# A nanobody at the strands and helix of HypA

A phenylalanine stood at the centre of this site on HypA, a hydrogenase maturation factor from Campylobacterales. It projected from a strand, with a methionine beside it and a helix nearby, and side chains from every CDR loop of the starting nanobody met its ring.

Target sequence: MHELAIVQDLFKLCETNAMKNNATNITRVEIQVGRLSGVEPHYLESAFDAFKQGTICNDAKLIINTQDIVVKCDECGFEGVLMENNFLCPTCGSNNLQVTAGEDLFLMRLEME

Starting nanobody: DVQLVESGGGLVQAGGSLRLSCAASGFTFSDYWMYWGRQAPGKGREWVSFINRSGSAAAYASSVKGRFTISRDNAKNTLYLQMNNLKPEDTALYYCAKFTRYGGIELPDSWGQGTQVTVSS

The two are predicted to dock like this:
Amino acid sequence: MHELAIVQDLFKLCETNAMKNNATNITRVEIQVGRLSGVEPHYLESAFDAFKQGTICNDAKLIINTQDIVVKCDECGFEGVLMENNFLCPTCGSNNLQVTAGEDLFLMRLEME
Amino acid sequence: DVQLVESGGGLVQAGGSLRLSCAASGFTFSDYWMYWGRQAPGKGREWVSFINRSGSAAAYASSVKGRFTISRDNAKNTLYLQMNNLKPEDTALYYCAKFTRYGGIELPDSWGQGTQVTVSS
């Protein structure tokens, strides 16, 4: 369901960008998906492929890359990739972390003709 | 008005280095993820690198990873791209953009005019 809403947003953005560039179809869609975005890449790809028929993206290939979780510890100042999903600072063990990357989904590139 | 002005391009020999700058105005620079892209003659636009709001996390296209470094100075409202070990295939118009959210998706929006980088062999 969440993935379907994202796919609908992607198709709208693809259509808008194709019109701006006088393109007739989208051939490639490249995105970055944060590990904390709530979006599962496998489900997103399946939803995209299932619903692209008859859209500007009918023949498009979806390329998905993931973005790691990056945190800043408010206690000790650690900044870096959080490898464990326990949300504890790897340096001091604090749970007072600010997520600075990994929560979003980015449209990085559209190829069109 | 959002304004992004790139500088620092030029002619450089292969193996050389350049540092690009992007001066931002008309928006709260520190609130946005920022982006470098490029367009080579006869090719479409491609992303090069992007960086989070604080500058603590960045990503790179595979063609530039290990050679280019994106950074930002939020006090100066300036985005940077350090380009090392330049190759002729890096020849392109380089432009910066800020990300804007449309629905559930971030995408580069509000581009600068670009700065030309030409790498000769």

All structures and binding changes described here were computed, not measured. Numbering is sequential along each chain and follows no antibody scheme.

The binder's W33, F50 and F99 surrounded that phenylalanine, target F106, while its Y35 and W47 helped cover target M108. CDR3 paired with the same strand through its backbone and reached the helix at target D9, L10 and L13. Each variant was made from the template, meaning the best design up to that point.

## The aromatic cluster and the CDR3 edge

Against the target, the W33Y/S54W/I105Y variant was predicted to perform far worse than the template. Binder W33 in CDR1 had rested on target Q67, A101 and F106, S54 in CDR2 had made no lasting contact, and I105 in CDR3 had nestled between helix and strand. The variant had no reliable modelled pose. Tyrosine may have been too bulky for the isoleucine's niche, but the loss could not be assigned to one swap.

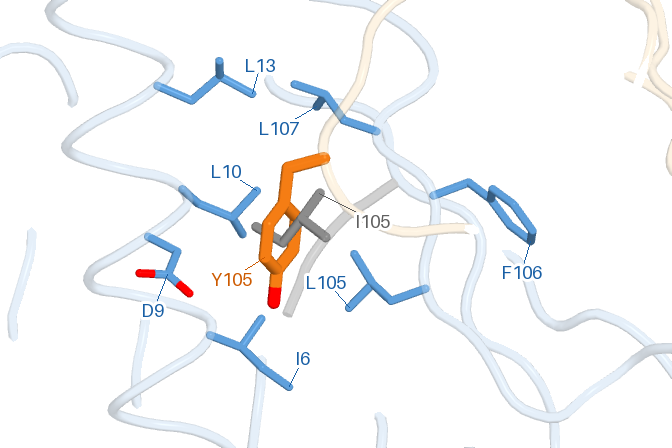
The I105Y swap, with the old side chain in gray, the new one in orange, and target residues including L10, L13 and L105 in blue. The close-ups each come from a single predicted structure, whose polar contacts are dashed; the discussion ignores those that don't recur across predictions.

Once W33Y was introduced alone, the predicted interaction weakened. Tyrosine kept the contact with target F106 but gave up Q67 and A101, while binder Y102 gained packing against target D9. The broader indole of tryptophan probably covered this patch more fully.

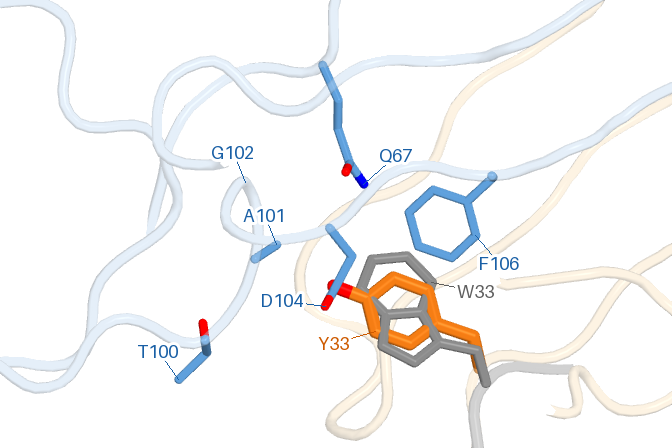
W33Y beside target Q67, A101 and F106.

The binder bearing P108E fell far short of the template in predicted binding. This CDR3 proline had only grazed target L107, and glutamate merely brushed target L107 and M108. Elsewhere, binder W33 left target Q67, and hydrogen bonds from binder S56 to target T100 and from the binder's G104 backbone to target D9 disappeared. Proline restricts backbone rotation, so it may have held the loop in shape.

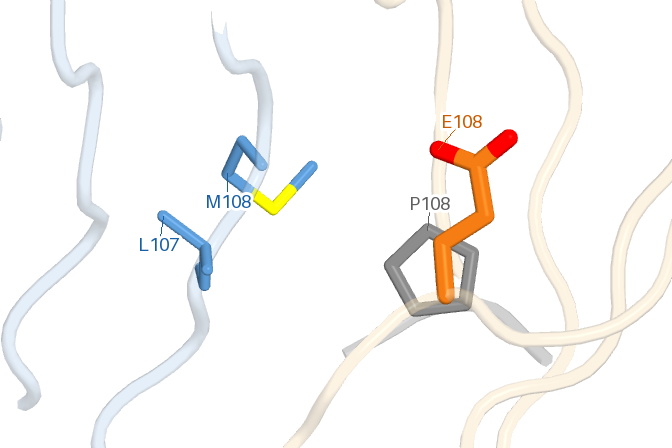
P108E near target L107 and M108.

W33N rendered the binder less potent than the template in the prediction. The short amide scarcely reached target F106, and binder F50 lost its packing on target Q32. A new hydrogen bond from binder Y35 to the target M108 backbone, and packing of binder Y102 on target D9, apparently could not make up for the missing ring.

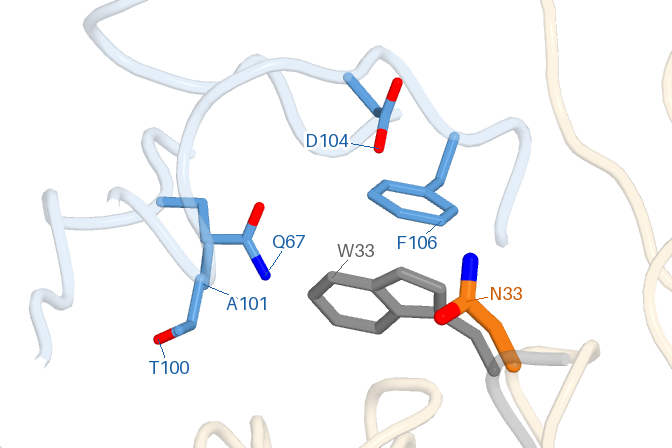
W33N with target Q67, A101 and F106.

The computed change in binding for L107K was a large decrease. The binder's leucine, in CDR3, had lain against target L13 and the target's own L107, whereas the lysine variant could not be placed with confidence. Burying a charge among leucines would cost it its water with no partner in return, a plausible reason for the loss.

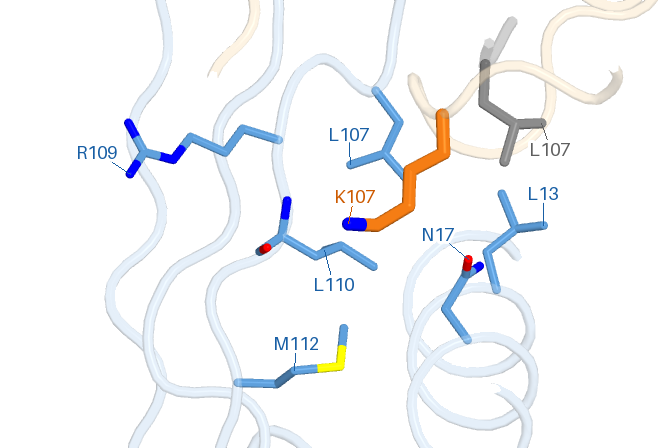
L107K, with the variant laid onto the template's pose, near target L13, L107 and R109.

The binder bearing G103P/G104D/E106D was expected to engage the target far less tightly than the template. In this stretch of CDR3, G103 had skimmed target D9, the G104 backbone had hydrogen-bonded to it, and E106 had paired with the backbone of target L105 and L107. No dependable pose emerged for the variant. Replacing both glycines may have prevented a turn the loop needed, although none of these swaps was tested alone.

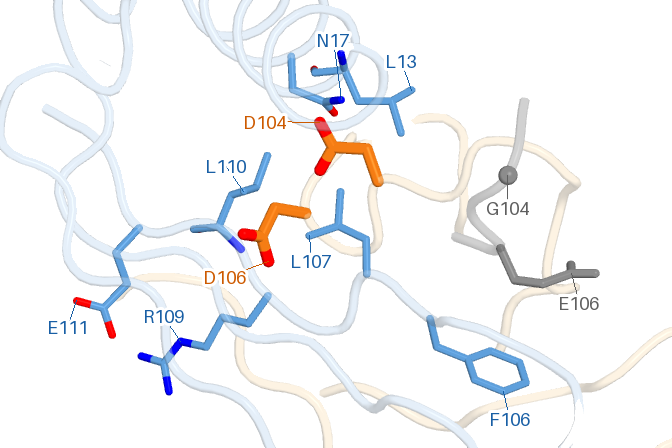
E106D and G104D, laid onto the template's pose, with target L13, F106, L107 and R109.

## The central strand and the CDR2 rim

Against the target, the F99V variant performed worse than the template in the modelling. Binder F99 in CDR3 had spanned target F106 and M108, but valine reached only F106, and binder Y35 also lost its hold on M108. Methionine packs well against aromatic rings, and uncovering it was the likely cost.

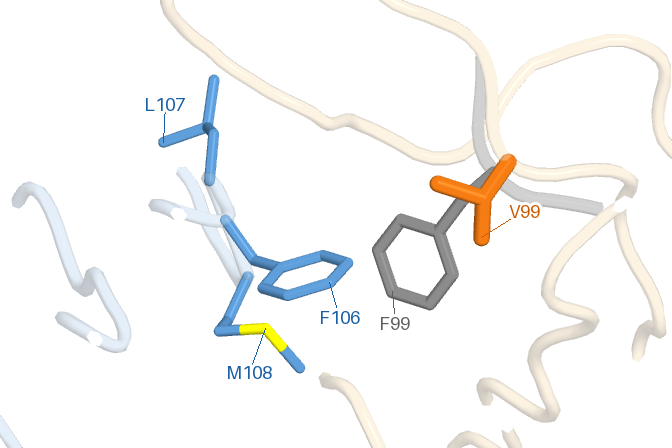
F99V facing target F106, L107 and M108.

Once E106L was introduced, the predicted interaction strengthened, and this variant became the template. The binder's glutamate had sat close to target D104, placing like charges together. Leucine preserved the backbone pairing with target L105 and L107 and packed on both D104 and F106, while binder Y102 gained contact with target D9. The swap probably relieved repulsion and offered the phenylalanine a nonpolar neighbour.

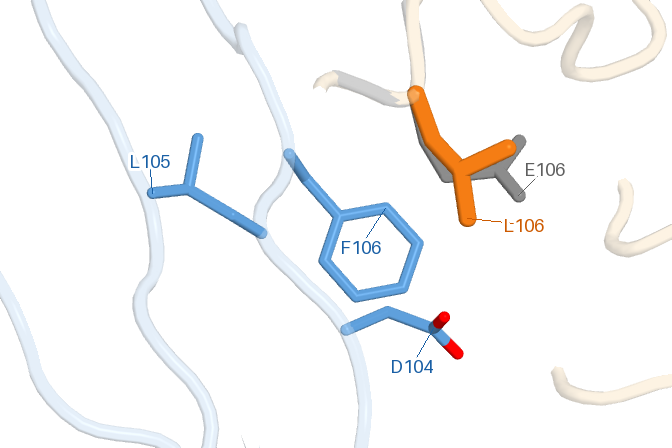
E106L alongside target D104, L105 and F106.

The binder bearing N52D/G103N/L106I was predicted to underperform the new template. In CDR2, D52 lost the hydrogen bond that asparagine had made to the target T100 backbone. In CDR3, N103 gained a hydrogen bond to target D9 as the G104 backbone lost its own, and I106 kept the leucine's contacts. The lost bonds may have outweighed the new one, but the swaps' separate effects remained unknown.

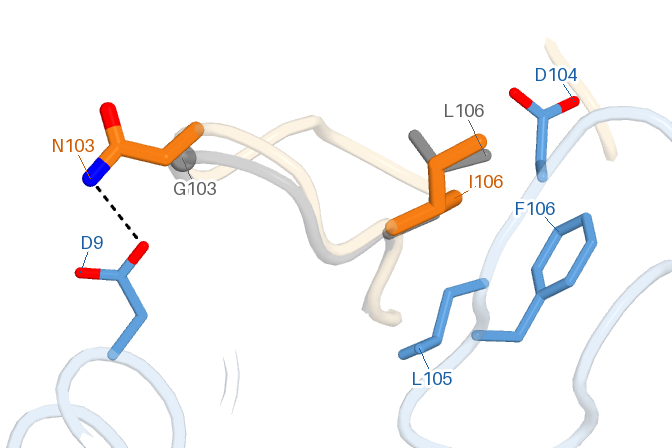
L106I and G103N with target D9, D104, L105 and F106.

F99Y made the binder less potent than the template, by prediction. Tyrosine stayed on target F106, but neither it nor binder Y35 packed on target M108 any longer. The same contacts had vanished with valine, suggesting that in this setting even an added hydroxyl disturbed the fit around the methionine.

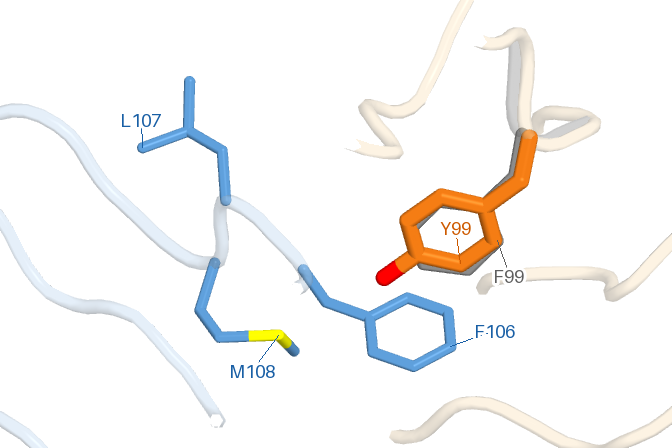
F99Y beside target F106, L107 and M108.

For N52H, computed binding was essentially unchanged, and the template was kept. Histidine preserved the hydrogen bond to the target T100 backbone and packed on that residue, as binder S56 and A57 now did too. Binder F99 meanwhile lost contact with target M108, so gains at the rim may have been offset at the centre.

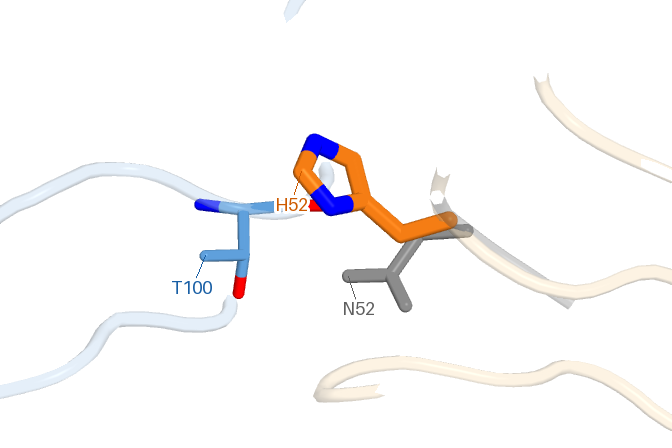
N52H next to target T100.

## The seam between helix and strand

The binder bearing I105P was modelled as engaging the target far less tightly than the template. Isoleucine had filled a niche formed by target I6, D9, L10 and L13 on the helix and L105 and L107 on the strand. With proline, the pose was uncertain. Its compact ring would probably fill less of the niche and could distort the adjacent backbone pairing.

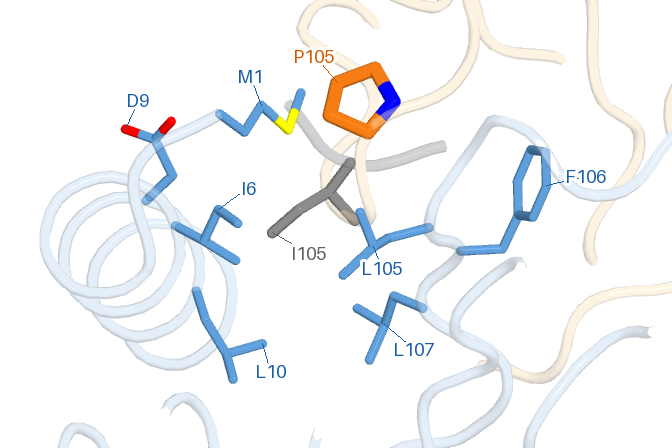
I105P among target I6, D9, L10, L105 and L107.

Against the target, the W33Y/F99Y/L107I variant was predicted to perform far better than the template, and it took the template's place. Binder Y33 retained only target F106 from the tryptophan's contacts. Binder Y99 packed on F106 and formed a hydrogen bond to the target L107 backbone, although it and binder Y35 lost their packing on target M108. Binder I107 met target L13 and L107, as leucine had.

Each tyrosine swap had lowered predicted binding alone, W33Y in the starting design, and L107I was never tested separately. The differently branched isoleucine may have shifted CDR3 to suit the tyrosines, but the contacts did not explain so large a gain. The credit belonged to the combination.

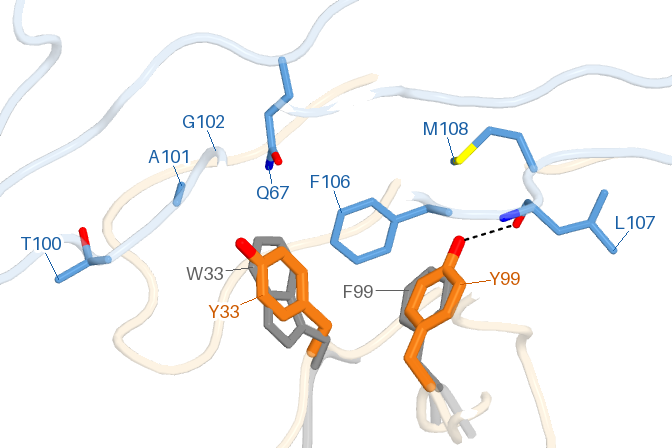
W33Y and F99Y with target Q67, F106, L107 and M108.

## The surroundings of target F106

Once Y99T was introduced, the modelled interaction weakened sharply. Threonine made no persistent target contact, forfeiting both the packing on F106 and the hydrogen bond to the target L107 backbone. Binder E46 in the framework also parted from target R109. As with valine, a short side chain seemed unable to stand in for a ring here.

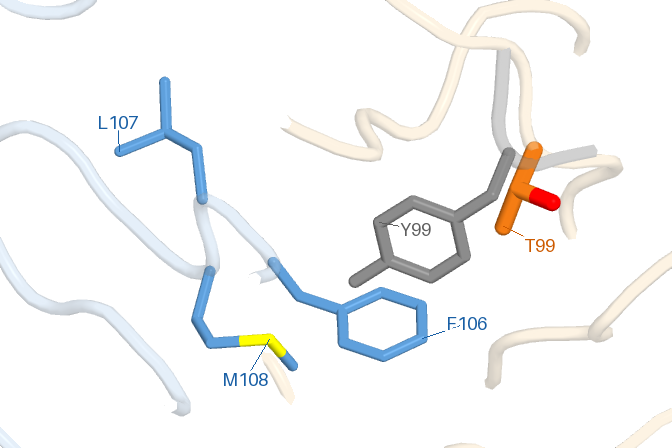
Y99T opposite target F106, L107 and M108.

The binder bearing Y33E was predicted to underperform the template by a wide margin. Glutamate still touched target F106 but brought its charge near target D104. Binder F50 lost contact with target Q32, while binder N52 gained contact with target A101. Repulsion from D104, also suspected at binder position 106, probably compounded the loss of the ring.

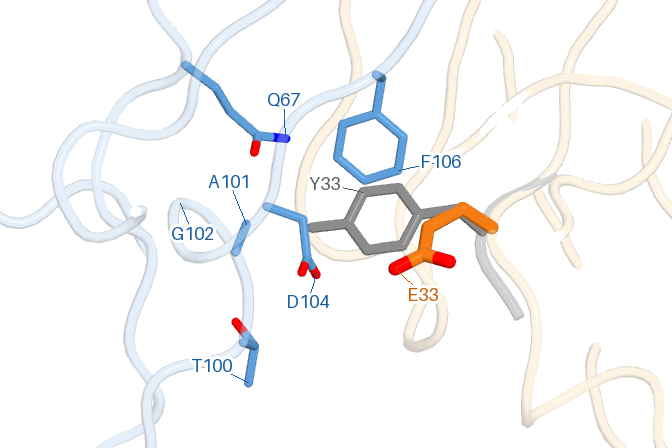
Y33E near target Q67, D104 and F106.

F50H rendered the binder more potent in the prediction and was carried forward. Phenylalanine at this CDR2 position had simply packed against target Q32, whereas histidine hydrogen-bonded to it and still covered target F106 and M108. Binder Y33 gained a hydrogen bond to target Q67, and binder Y35 returned to M108. Hydrogen bonds from binder W47 to target E30 and from binder Y99 to the target L107 backbone were lost. A polar ring apparently suited this boundary between nonpolar side chains and glutamines.

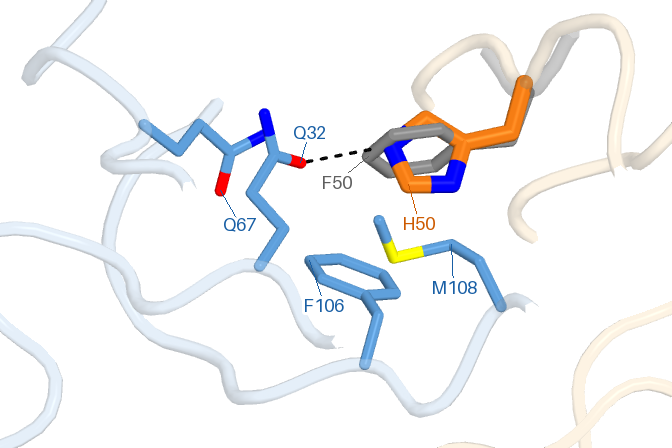
F50H amid target Q32, Q67, F106 and M108.

## The interface as a whole

The best design overall carried W33Y/F50H/F99Y/E106L/L107I and was predicted to bind far better than the starting nanobody, with a confidently modelled interface.

Final sequence: DVQLVESGGGLVQAGGSLRLSCAASGFTFSDYYMYWGRQAPGKGREWVSHINRSGSAAAYASSVKGRFTISRDNAKNTLYLQMNNLKPEDTALYYCAKYTRYGGILIPDSWGQGTQVTVSS

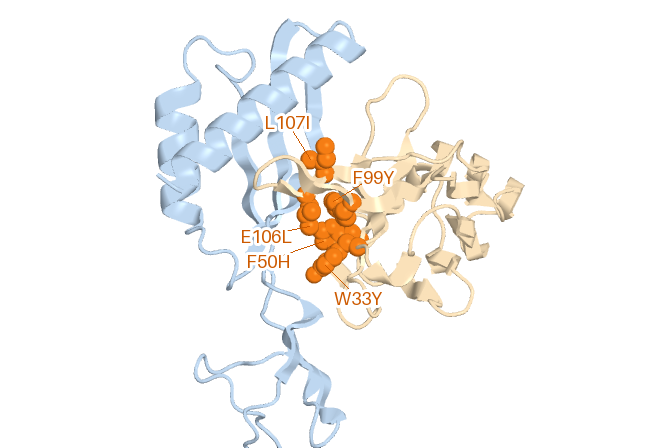
The whole final complex, with the target in pale blue, the binder in pale orange, and side chains that differ from the start as orange spheres.

The predictions favored a CDR3 that paired with the target strand and offered aliphatic side chains: binder I105 between helix and strand, L106 beside target D104 and F106, and I107 against target L13 and L107. Around target F106 and M108 they favored rings at binder positions 33, 50 and 99, supported by Y35 and W47. Histidine suited position 50, while the tyrosines at 33 and 99 improved on the original rings only when introduced together with L107I. At the rim, binder N52 and S56 hydrogen-bonded to target T100, the binder's G104 backbone met target D9, and binder R101 formed a salt bridge with target D104.

The predictions disfavored glutamate at binder positions 33 and 106, both near target D104, as well as small side chains at 33 or 99, lysine at 107, proline at 105 and glutamate in place of P108. Variants that replaced the binder's G103, with or without G104, also fared worse, though always alongside other swaps.